# Side chains at the interface of a minibinder and a DMP19 domain protein

The target was a DNA mimic protein DMP19 C-terminal domain-containing protein from Micromonosporaceae.

Target sequence: MDSVHNLAVDYGVEGVVPADAPLGVAKLAHVHRVFNAIMGGGFGFAMEVIEPVEFEQAIDGFRYLNLVEVADLLAELVRSYGEYGYDERKEESFDALINESALVLDAYRRKAAEEPSDFGL

Starting minibinder: SNLMGKENLTEEEKEIFFRFLAEVIREQAKKYGLSEKDIEELLEMASKVANSKDLKERLLNYFKMVRALAKKAGIPYSEAIFIFRDRYKAKFGN

The two are predicted to dock like this:
């Protein structure tokens, strides 16, 4: 399995990215931090355990990985959460967008092929 | 009910959550031929998840357990996280 991807998962789990981490590893770690919280306990759970800056980092990371539709919908859900008119159907749309086990791994592989130096490759 | 996201689990809810995690661990252990030692280690991690003091600790313990299962089973982490998510949805309807 891809050791760079696994390193980013570990950084995301711990919530600590070394200052000297390659750019793409840091982006990927930010994505895993939030993606995994949502996968583990749902969006409401993620809102309880993930700090606002961490959502901003994950949204930027999704855009970096060219997962723009995921990033846009996540940004909207985070912005509108707990407000009048919050649309739970958009949570269902988000779940559908990410309902692919290889989604982030495949996005990493495509980006690493395009910009290998971003991952120290 | 969303046991992962409930701040303060009762002792009954902790037991329900642990038994769920243990069920998934045993299913995967059988599928991938994990040793009894590996199963015991994973069940200990599942106990830590169920007995976590707050949501942040629970999240950390949960991902450590999922990462450990992935490593022991020789499957991608991304596959392991989906196994638990899908089994949770099937059991509790989230």
């Amino acid at each position: 399995m891809d050791s760079v991807h696994n390193l980013a998962v570990d950084y995301g789990v711990e919530g600590v990215v070394p200052a000297d981490a390659p750019l793409g590893v840091a982006k990927l770690a930010h994505v895993h931090r939030v993606f995994n919280a949502i996968m583990g306990g749902g969006f409401g759970f993620a809102m309880e355990v993930i700090e606002p800056v961490e959502f901003e980092q994950a949204i930027d990371g999704f855009r970096y990985l060219n997962l723009v539709e995921v990033a846009d919908l996540l940004a909207e859900l985070v912005r509108s959460y707990g407000e009048y008119g919050y649309d739970e159907r958009k949570e269902e749309s988000f779940d559908a967008l990410i309902n692919e086990s290889a989604l982030v791994l495949d996005a990493y592989r495509r980006k690493a092929a395009e910009e290998p130096s971003d991952f120290g490759l | 009910s969303n046991l992962m996201g409930k701040e303060n689990l009762t002792e009954e809810e902790k037991e329900i959550f642990f038994r769920f995690l243990a069920e998934v661990i045993r299913e995967q252990a059988k599928k991938y031929g994990l040793s009894e030692k590996d199963i015991e280690e994973l069940l200990e991690m599942a106990s830590k998840v169920a007995n976590s003091k707050d949501l942040k600790e629970r999240l950390l313990n949960y991902f450590k357990m999922v990462r450990a299962l992935a490593k022991k089973a020789g499957i991608p982490y991304s596959e392991a996280i989906f196994i638990f998510r899908d089994r949770y949805k099937a059991k509790f309807g989230n």

All structures and binding outcomes described here were computed by a predictive model, and none was measured.

## Helix 3 and the middle of helix 4

Round 1 made Lys56→Met + Phe63→Asn in the binder's helix 3. Lys56 had rested on target Val49 and formed a salt bridge with target Glu51, while Phe63 had covered target Val13, Asn36 and Ala37. Predicted affinity decreased sharply, so the starting design remained the parent, the best design so far and the basis of the next variant. The variant could not be placed reliably on the target. Losing the charge pair, the nonpolar cover or both could have been responsible.

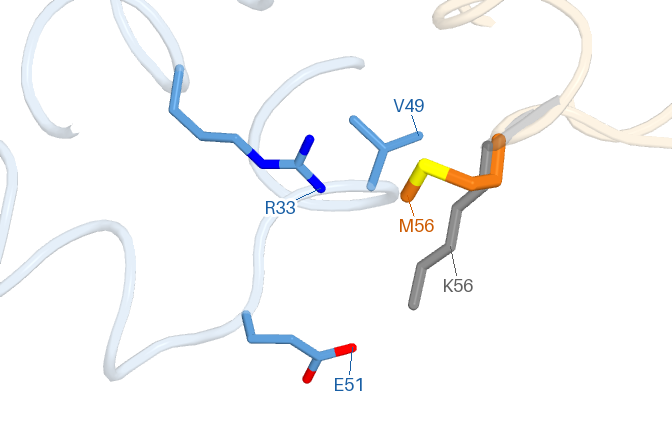
Lys56→Met laid onto the parent's pose, with the old side chain gray, the new one orange, and target Arg33, Val49 and Glu51 blue. Each close-up shows one of several predicted models, with close polar atoms joined by dashes; only those that persist from model to model count as bonds in the text.

Round 2 tested Arg85→Phe in helix 4, where the arginine had lain against target Met39 and hydrogen-bonded to target Asn99. The modelled interaction got much weaker, and no dependable binding geometry emerged. A rigid ring cannot donate that hydrogen bond and may have fitted poorly in the space of a flexible chain.

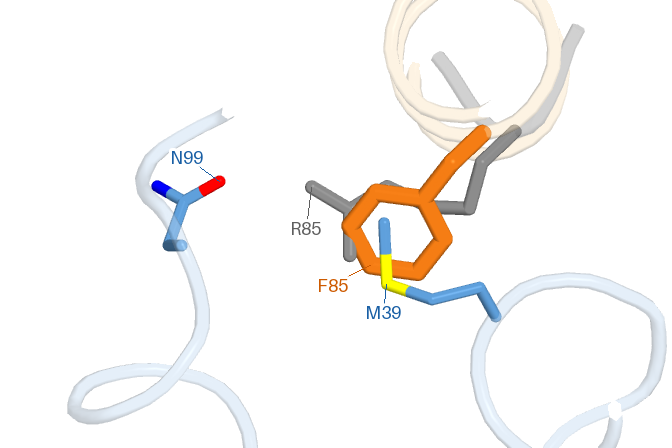
Arg85→Phe beside target Met39 and Asn99.

Round 3 combined Leu59→Ser + Arg85→Lys. Leu59 had sat against target Ala37, Phe45 and Val49, and Arg85 had joined target Met39 and Asn99. The pair was predicted to weaken binding. Ser59 no longer reached target Ala37, and Lys85 kept only target Met39. Both replacements were shorter, so lost reach at either site was a plausible cause.

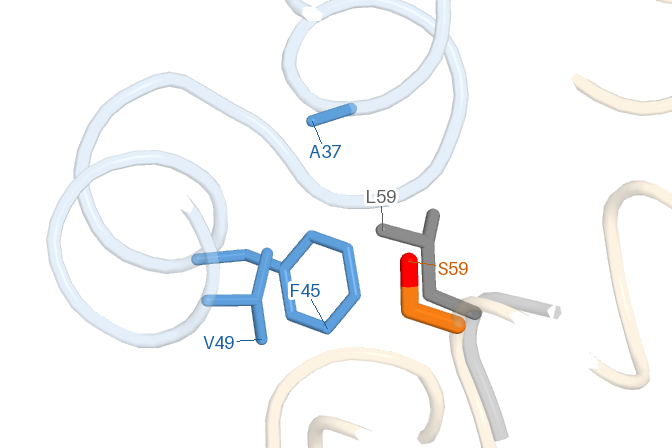
Leu59→Ser facing target Ala37, Phe45 and Val49.

In round 4, Gly5→Ser + Leu59→Ile changed a loop glycine that had grazed target Phe45 and the leucine on the same nonpolar patch. The variant was far inferior by the score, and its placement was uncertain. Isoleucine branches closer to the backbone than leucine, and serine allows fewer backbone conformations than glycine, so either might have disturbed the fit.

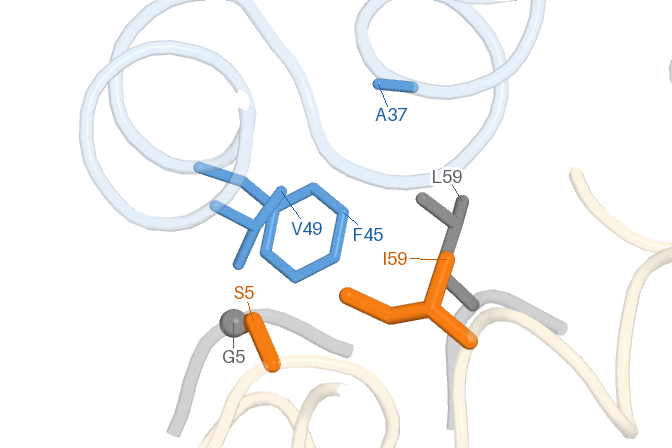
Gly5→Ser + Leu59→Ile with target Ala37, Phe45 and Val49.

Round 5 made Ile81→Leu in helix 4, where isoleucine had only brushed target Asn36 and Met39. The substitution was predicted to be tolerated, with little change, and the parent was kept. Leucine settled against both residues and also target Phe35, but the fuller contact brought no evident benefit.

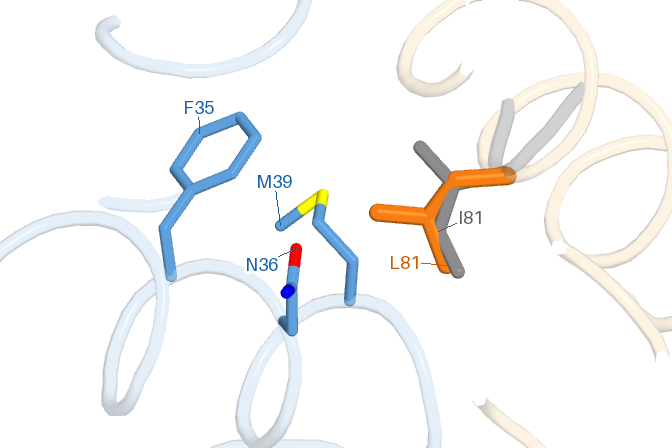
Ile81→Leu near target Phe35, Asn36 and Met39.

Round 6 introduced Lys56→Phe alone, replacing the partner of target Val49 and Glu51. It was predicted to be severely damaging, and the complex had no trustworthy arrangement. A site beside a carboxylate probably suited a flexible, positive side chain better than an uncharged ring.

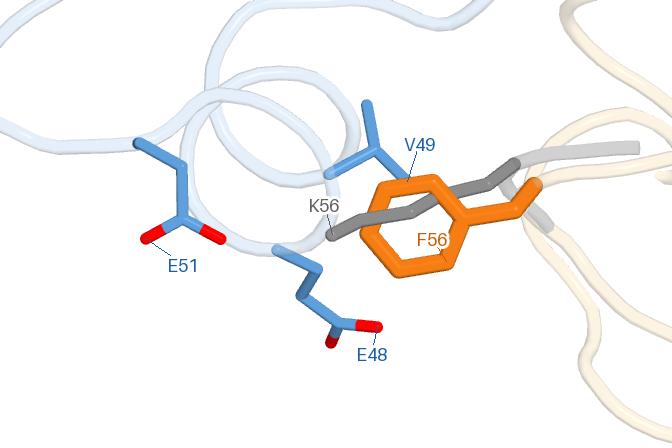
Lys56→Phe beside target Glu48, Val49 and Glu51.

## Along helix 4 and across to helix 3

Round 7 paired Arg67→Met + Glu79→Gly. Arg67 in helix 3 had formed a salt bridge with target Asp10, whereas Glu79 in helix 4 had scarcely met target Ser101. Predicted affinity decreased. Met67 lay on target Val9, and Gly79 made no lasting contact. Elsewhere, binder Tyr77 lost its hydrogen bond to target Asn36, and binder Lys89 gained a salt bridge with target Asp95. The cost may have come from the lost polar contacts or from glycine loosening the helix.

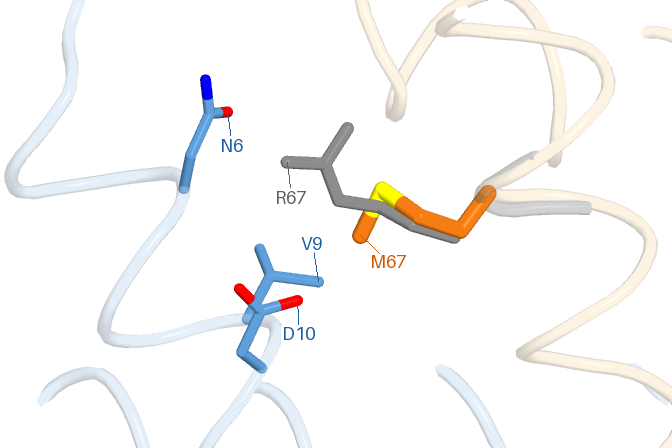
Arg67→Met with target Asn6, Val9 and Asp10.

Round 8 made Tyr88→Arg in helix 4, where tyrosine had had no consistent contact with the target. Predicted affinity increased greatly, and this variant became the parent. Arg88 hydrogen-bonded to the backbone of target Met39 and Gly40 and rested on target Gly41. Carbonyl oxygens are often exposed where a helix ends, as the target's did here, which probably suited a long, positive hydrogen-bond donor. The binder's Lys89 salt bridge again appeared, and its Tyr77 hydrogen bond again disappeared.

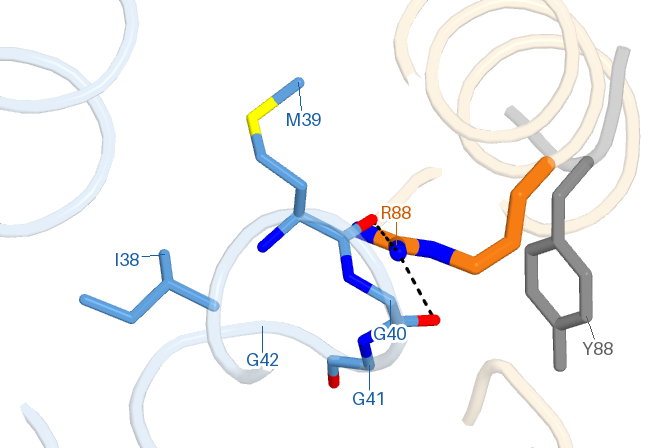
Tyr88→Arg beside the target stretch from Ile38 to Gly42.

Round 9 tried Ile81→Met in this new parent, whose isoleucine had lain against target Asn36 and Met39. The modelled interaction was essentially unchanged, and the substitution was not kept. Methionine touched the same residues, and binder Tyr77 regained its hydrogen bond. Position 81 seemed to accept several aliphatic shapes.

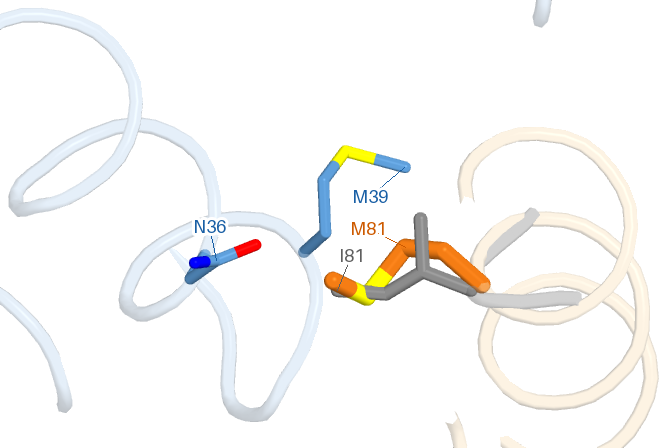
Ile81→Met against target Asn36 and Met39.

Round 10 combined Leu59→Glu + Arg88→Asn, replacing the leucine on target Ala37, Phe45 and Val49 and the arginine on the target's backbone. Together they were predicted to weaken binding greatly. Glu59 left target Ala37 and formed a salt bridge with target Arg33, while Asn88 only skimmed target Gly40. The new charge pair apparently could not offset a carboxylate on a nonpolar patch, the lost backbone hydrogen bonds, or both.

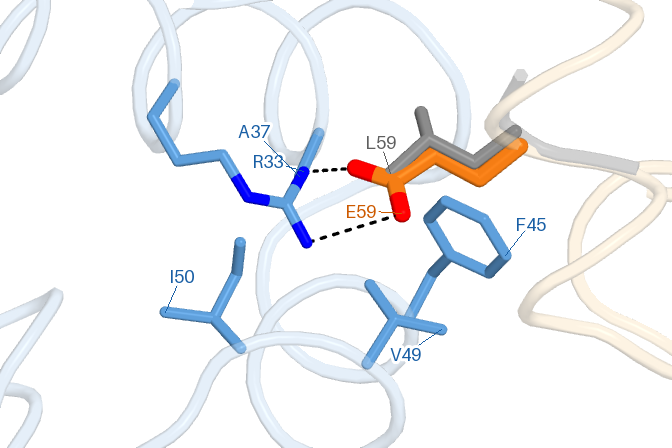
Leu59→Glu among target Arg33, Ala37, Phe45, Val49 and Ile50.

Round 11 made Lys56→Phe + Glu79→His. Lys56 had engaged target Val49 and Glu51, and Glu79 had lightly touched target Ser101. The variant was inferior by the score. Phe56 kept the valine contact without the salt bridge, and His79 remained peripheral. Gains elsewhere, including binder Pro76 on target Leu105 and a salt bridge from binder Arg85 to target Asp95, did not compensate. Given round 6, the loss of lysine was the likelier cause.

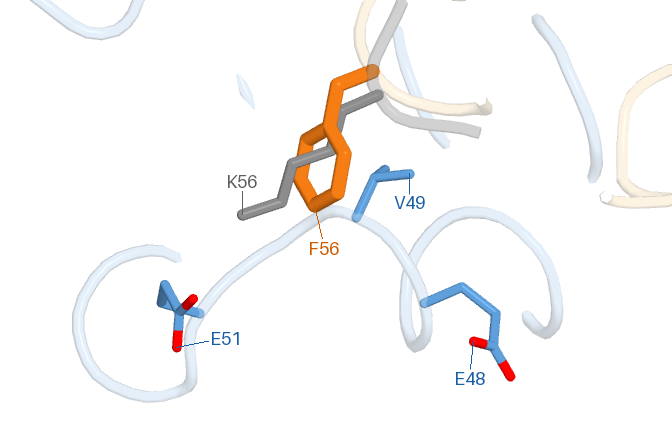
Lys56→Phe with target Glu48, Val49 and Glu51.

In round 12, Ile81→Met + Arg85→Val changed two residues that had shared target Met39, the first also touching target Asn36 and the second bonding to target Asn99. The modelled interaction got weaker. Met81 added target Phe35, but Val85 kept only target Met39. Binder Arg88 also lost its contact with target Gly41, and binder Lys89 its salt bridge. Since Ile81→Met alone had been neutral, the short, nonpolar valine was probably responsible.

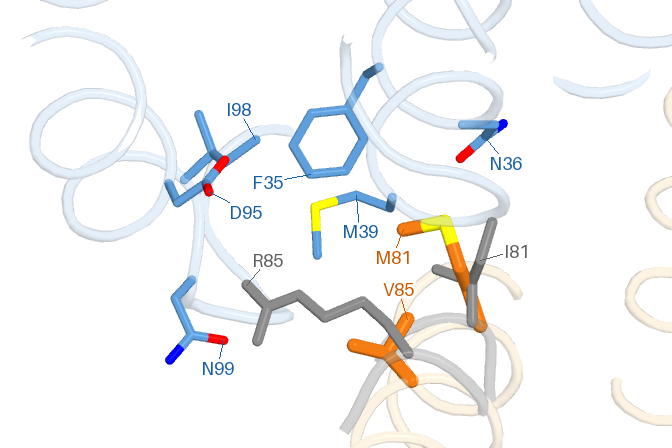
Ile81→Met + Arg85→Val with target Phe35, Asn36, Met39, Asp95, Ile98 and Asn99.

## The face of helix 3 and its neighbors

Round 13 tested Phe63→Leu, where the parent's ring had covered target Val13 and Asn36. The substitution was predicted to be advantageous and was carried forward with Arg88. Leucine kept both contacts, and binder Tyr77 recovered its hydrogen bond to target Asn36. That bond had also returned in rounds 9 to 12 without a net gain, so the contacts alone did not explain the result. A smaller nonpolar side chain may simply have fitted more comfortably.

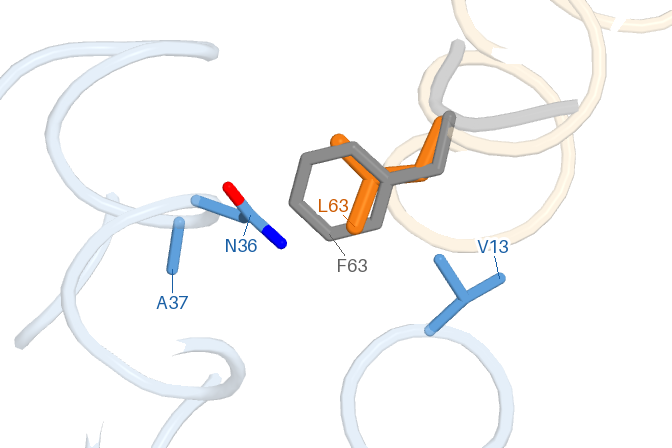
Phe63→Leu facing target Val13, Asn36 and Ala37.

Round 14 paired Tyr62→Leu + Arg88→Ser. Tyr62 had rested on target Gly40, and Arg88 had bonded to the backbone of that glycine and of target Met39. Predicted affinity decreased. Leu62 preserved its contact, but Ser88 no longer engaged the target, and binder Lys89 lost its salt bridge. Like asparagine in round 10, serine was probably too short to replace arginine, although neither was tested alone.

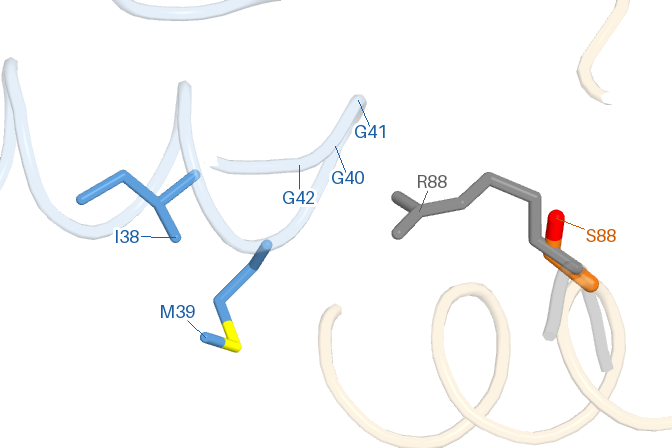
Arg88→Ser beside target residues Ile38 to Gly42.

Round 15 made Lys64→Arg + Ile81→Leu. Lys64 had formed a salt bridge with target Glu14, and Ile81 in this parent had leaned on target Met39. The pair was predicted to strengthen binding, and both substitutions passed into the parent. Arg64 kept the salt bridge, and Leu81 added target Phe35. Binder Arg67 gained its own bridge to target Glu14, and binder Arg67 and Tyr77 took over target Val13 from binder Leu60. Ile81→Leu had been neutral in an earlier parent, which hinted at a role for Arg64 or the combination without isolating either.

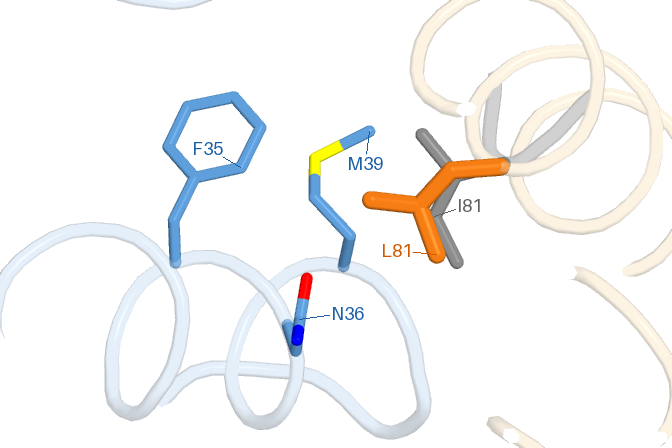
Ile81→Leu with target Phe35, Asn36 and Met39.

Round 16 combined Leu55→Lys + Leu81→Phe. Leu55 had lain across target Phe45, Glu48 and Val49, and Leu81 across target Phe35 and Met39. The modelled interaction got much weaker. Both new residues kept those contacts, with Lys55 adding a salt bridge to target Glu48 and Phe81 reaching target Asn36. However, binder Met4 came away from target Gly41 and Phe45, and binder Lys56 lost its bridge to target Glu51. A charge on the nonpolar patch or an oversized ring may have shifted the interface.

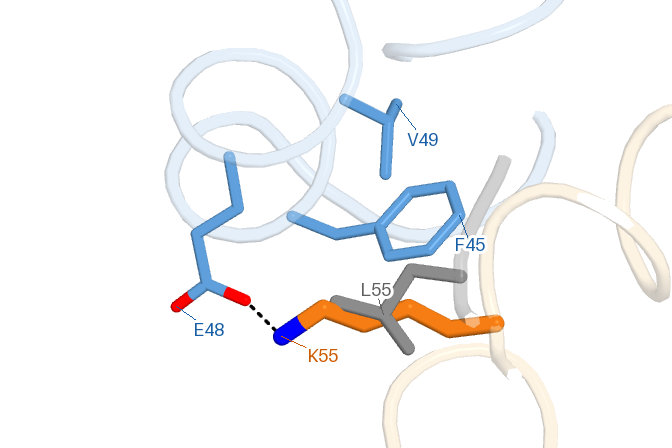
Leu55→Lys beside target Phe45, Glu48 and Val49.

## The whole interface

The best design came from round 15 and carried Phe63→Leu + Lys64→Arg + Ile81→Leu + Tyr88→Arg. It was far superior to the start by the score, and its interface was predicted with confidence.

Final sequence: SNLMGKENLTEEEKEIFFRFLAEVIREQAKKYGLSEKDIEELLEMASKVANSKDLKERLLNYLRMVRALAKKAGIPYSEALFIFRDRRKAKFGN

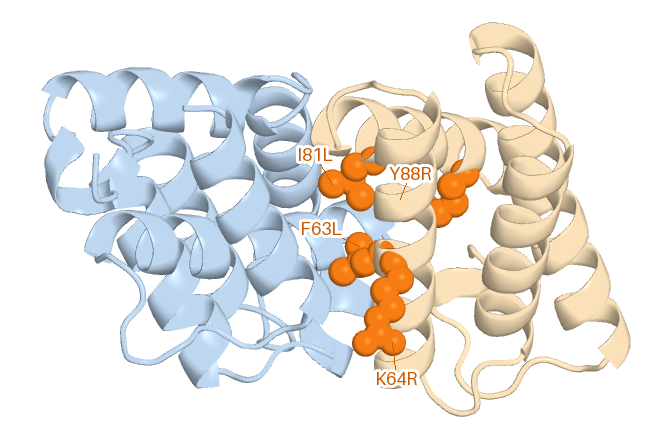
The final complex, with the target pale blue, the binder pale orange and side chains that differ from the start as orange spheres.

The predictions favored a nonpolar center, with binder Leu55 and Leu59 around target Phe45, Leu63 on target Val13, and Leu81 and the unvaried Phe82 on target Phe35 and Met39. Leucine was preferred to phenylalanine at position 63, while position 81 accepted isoleucine, leucine or methionine.

Around that center, they favored long, positive side chains. The clearest cases were binder Arg88 on the backbone of target Met39 and Gly40, Arg85 on target Asn99, and Lys56 on target Glu51. Support for binder Arg64 and Arg67, near target Glu14 and Asp10, came only from paired substitutions.

The predictions argued against phenylalanine at binder positions 56 and 85. With less certainty, they also disfavored shortening Arg85 or Arg88, replacing Leu59 even with isoleucine, and putting polar side chains at positions 55 and 63. A new salt bridge did not rescue variants that gave up established packing or hydrogen bonds.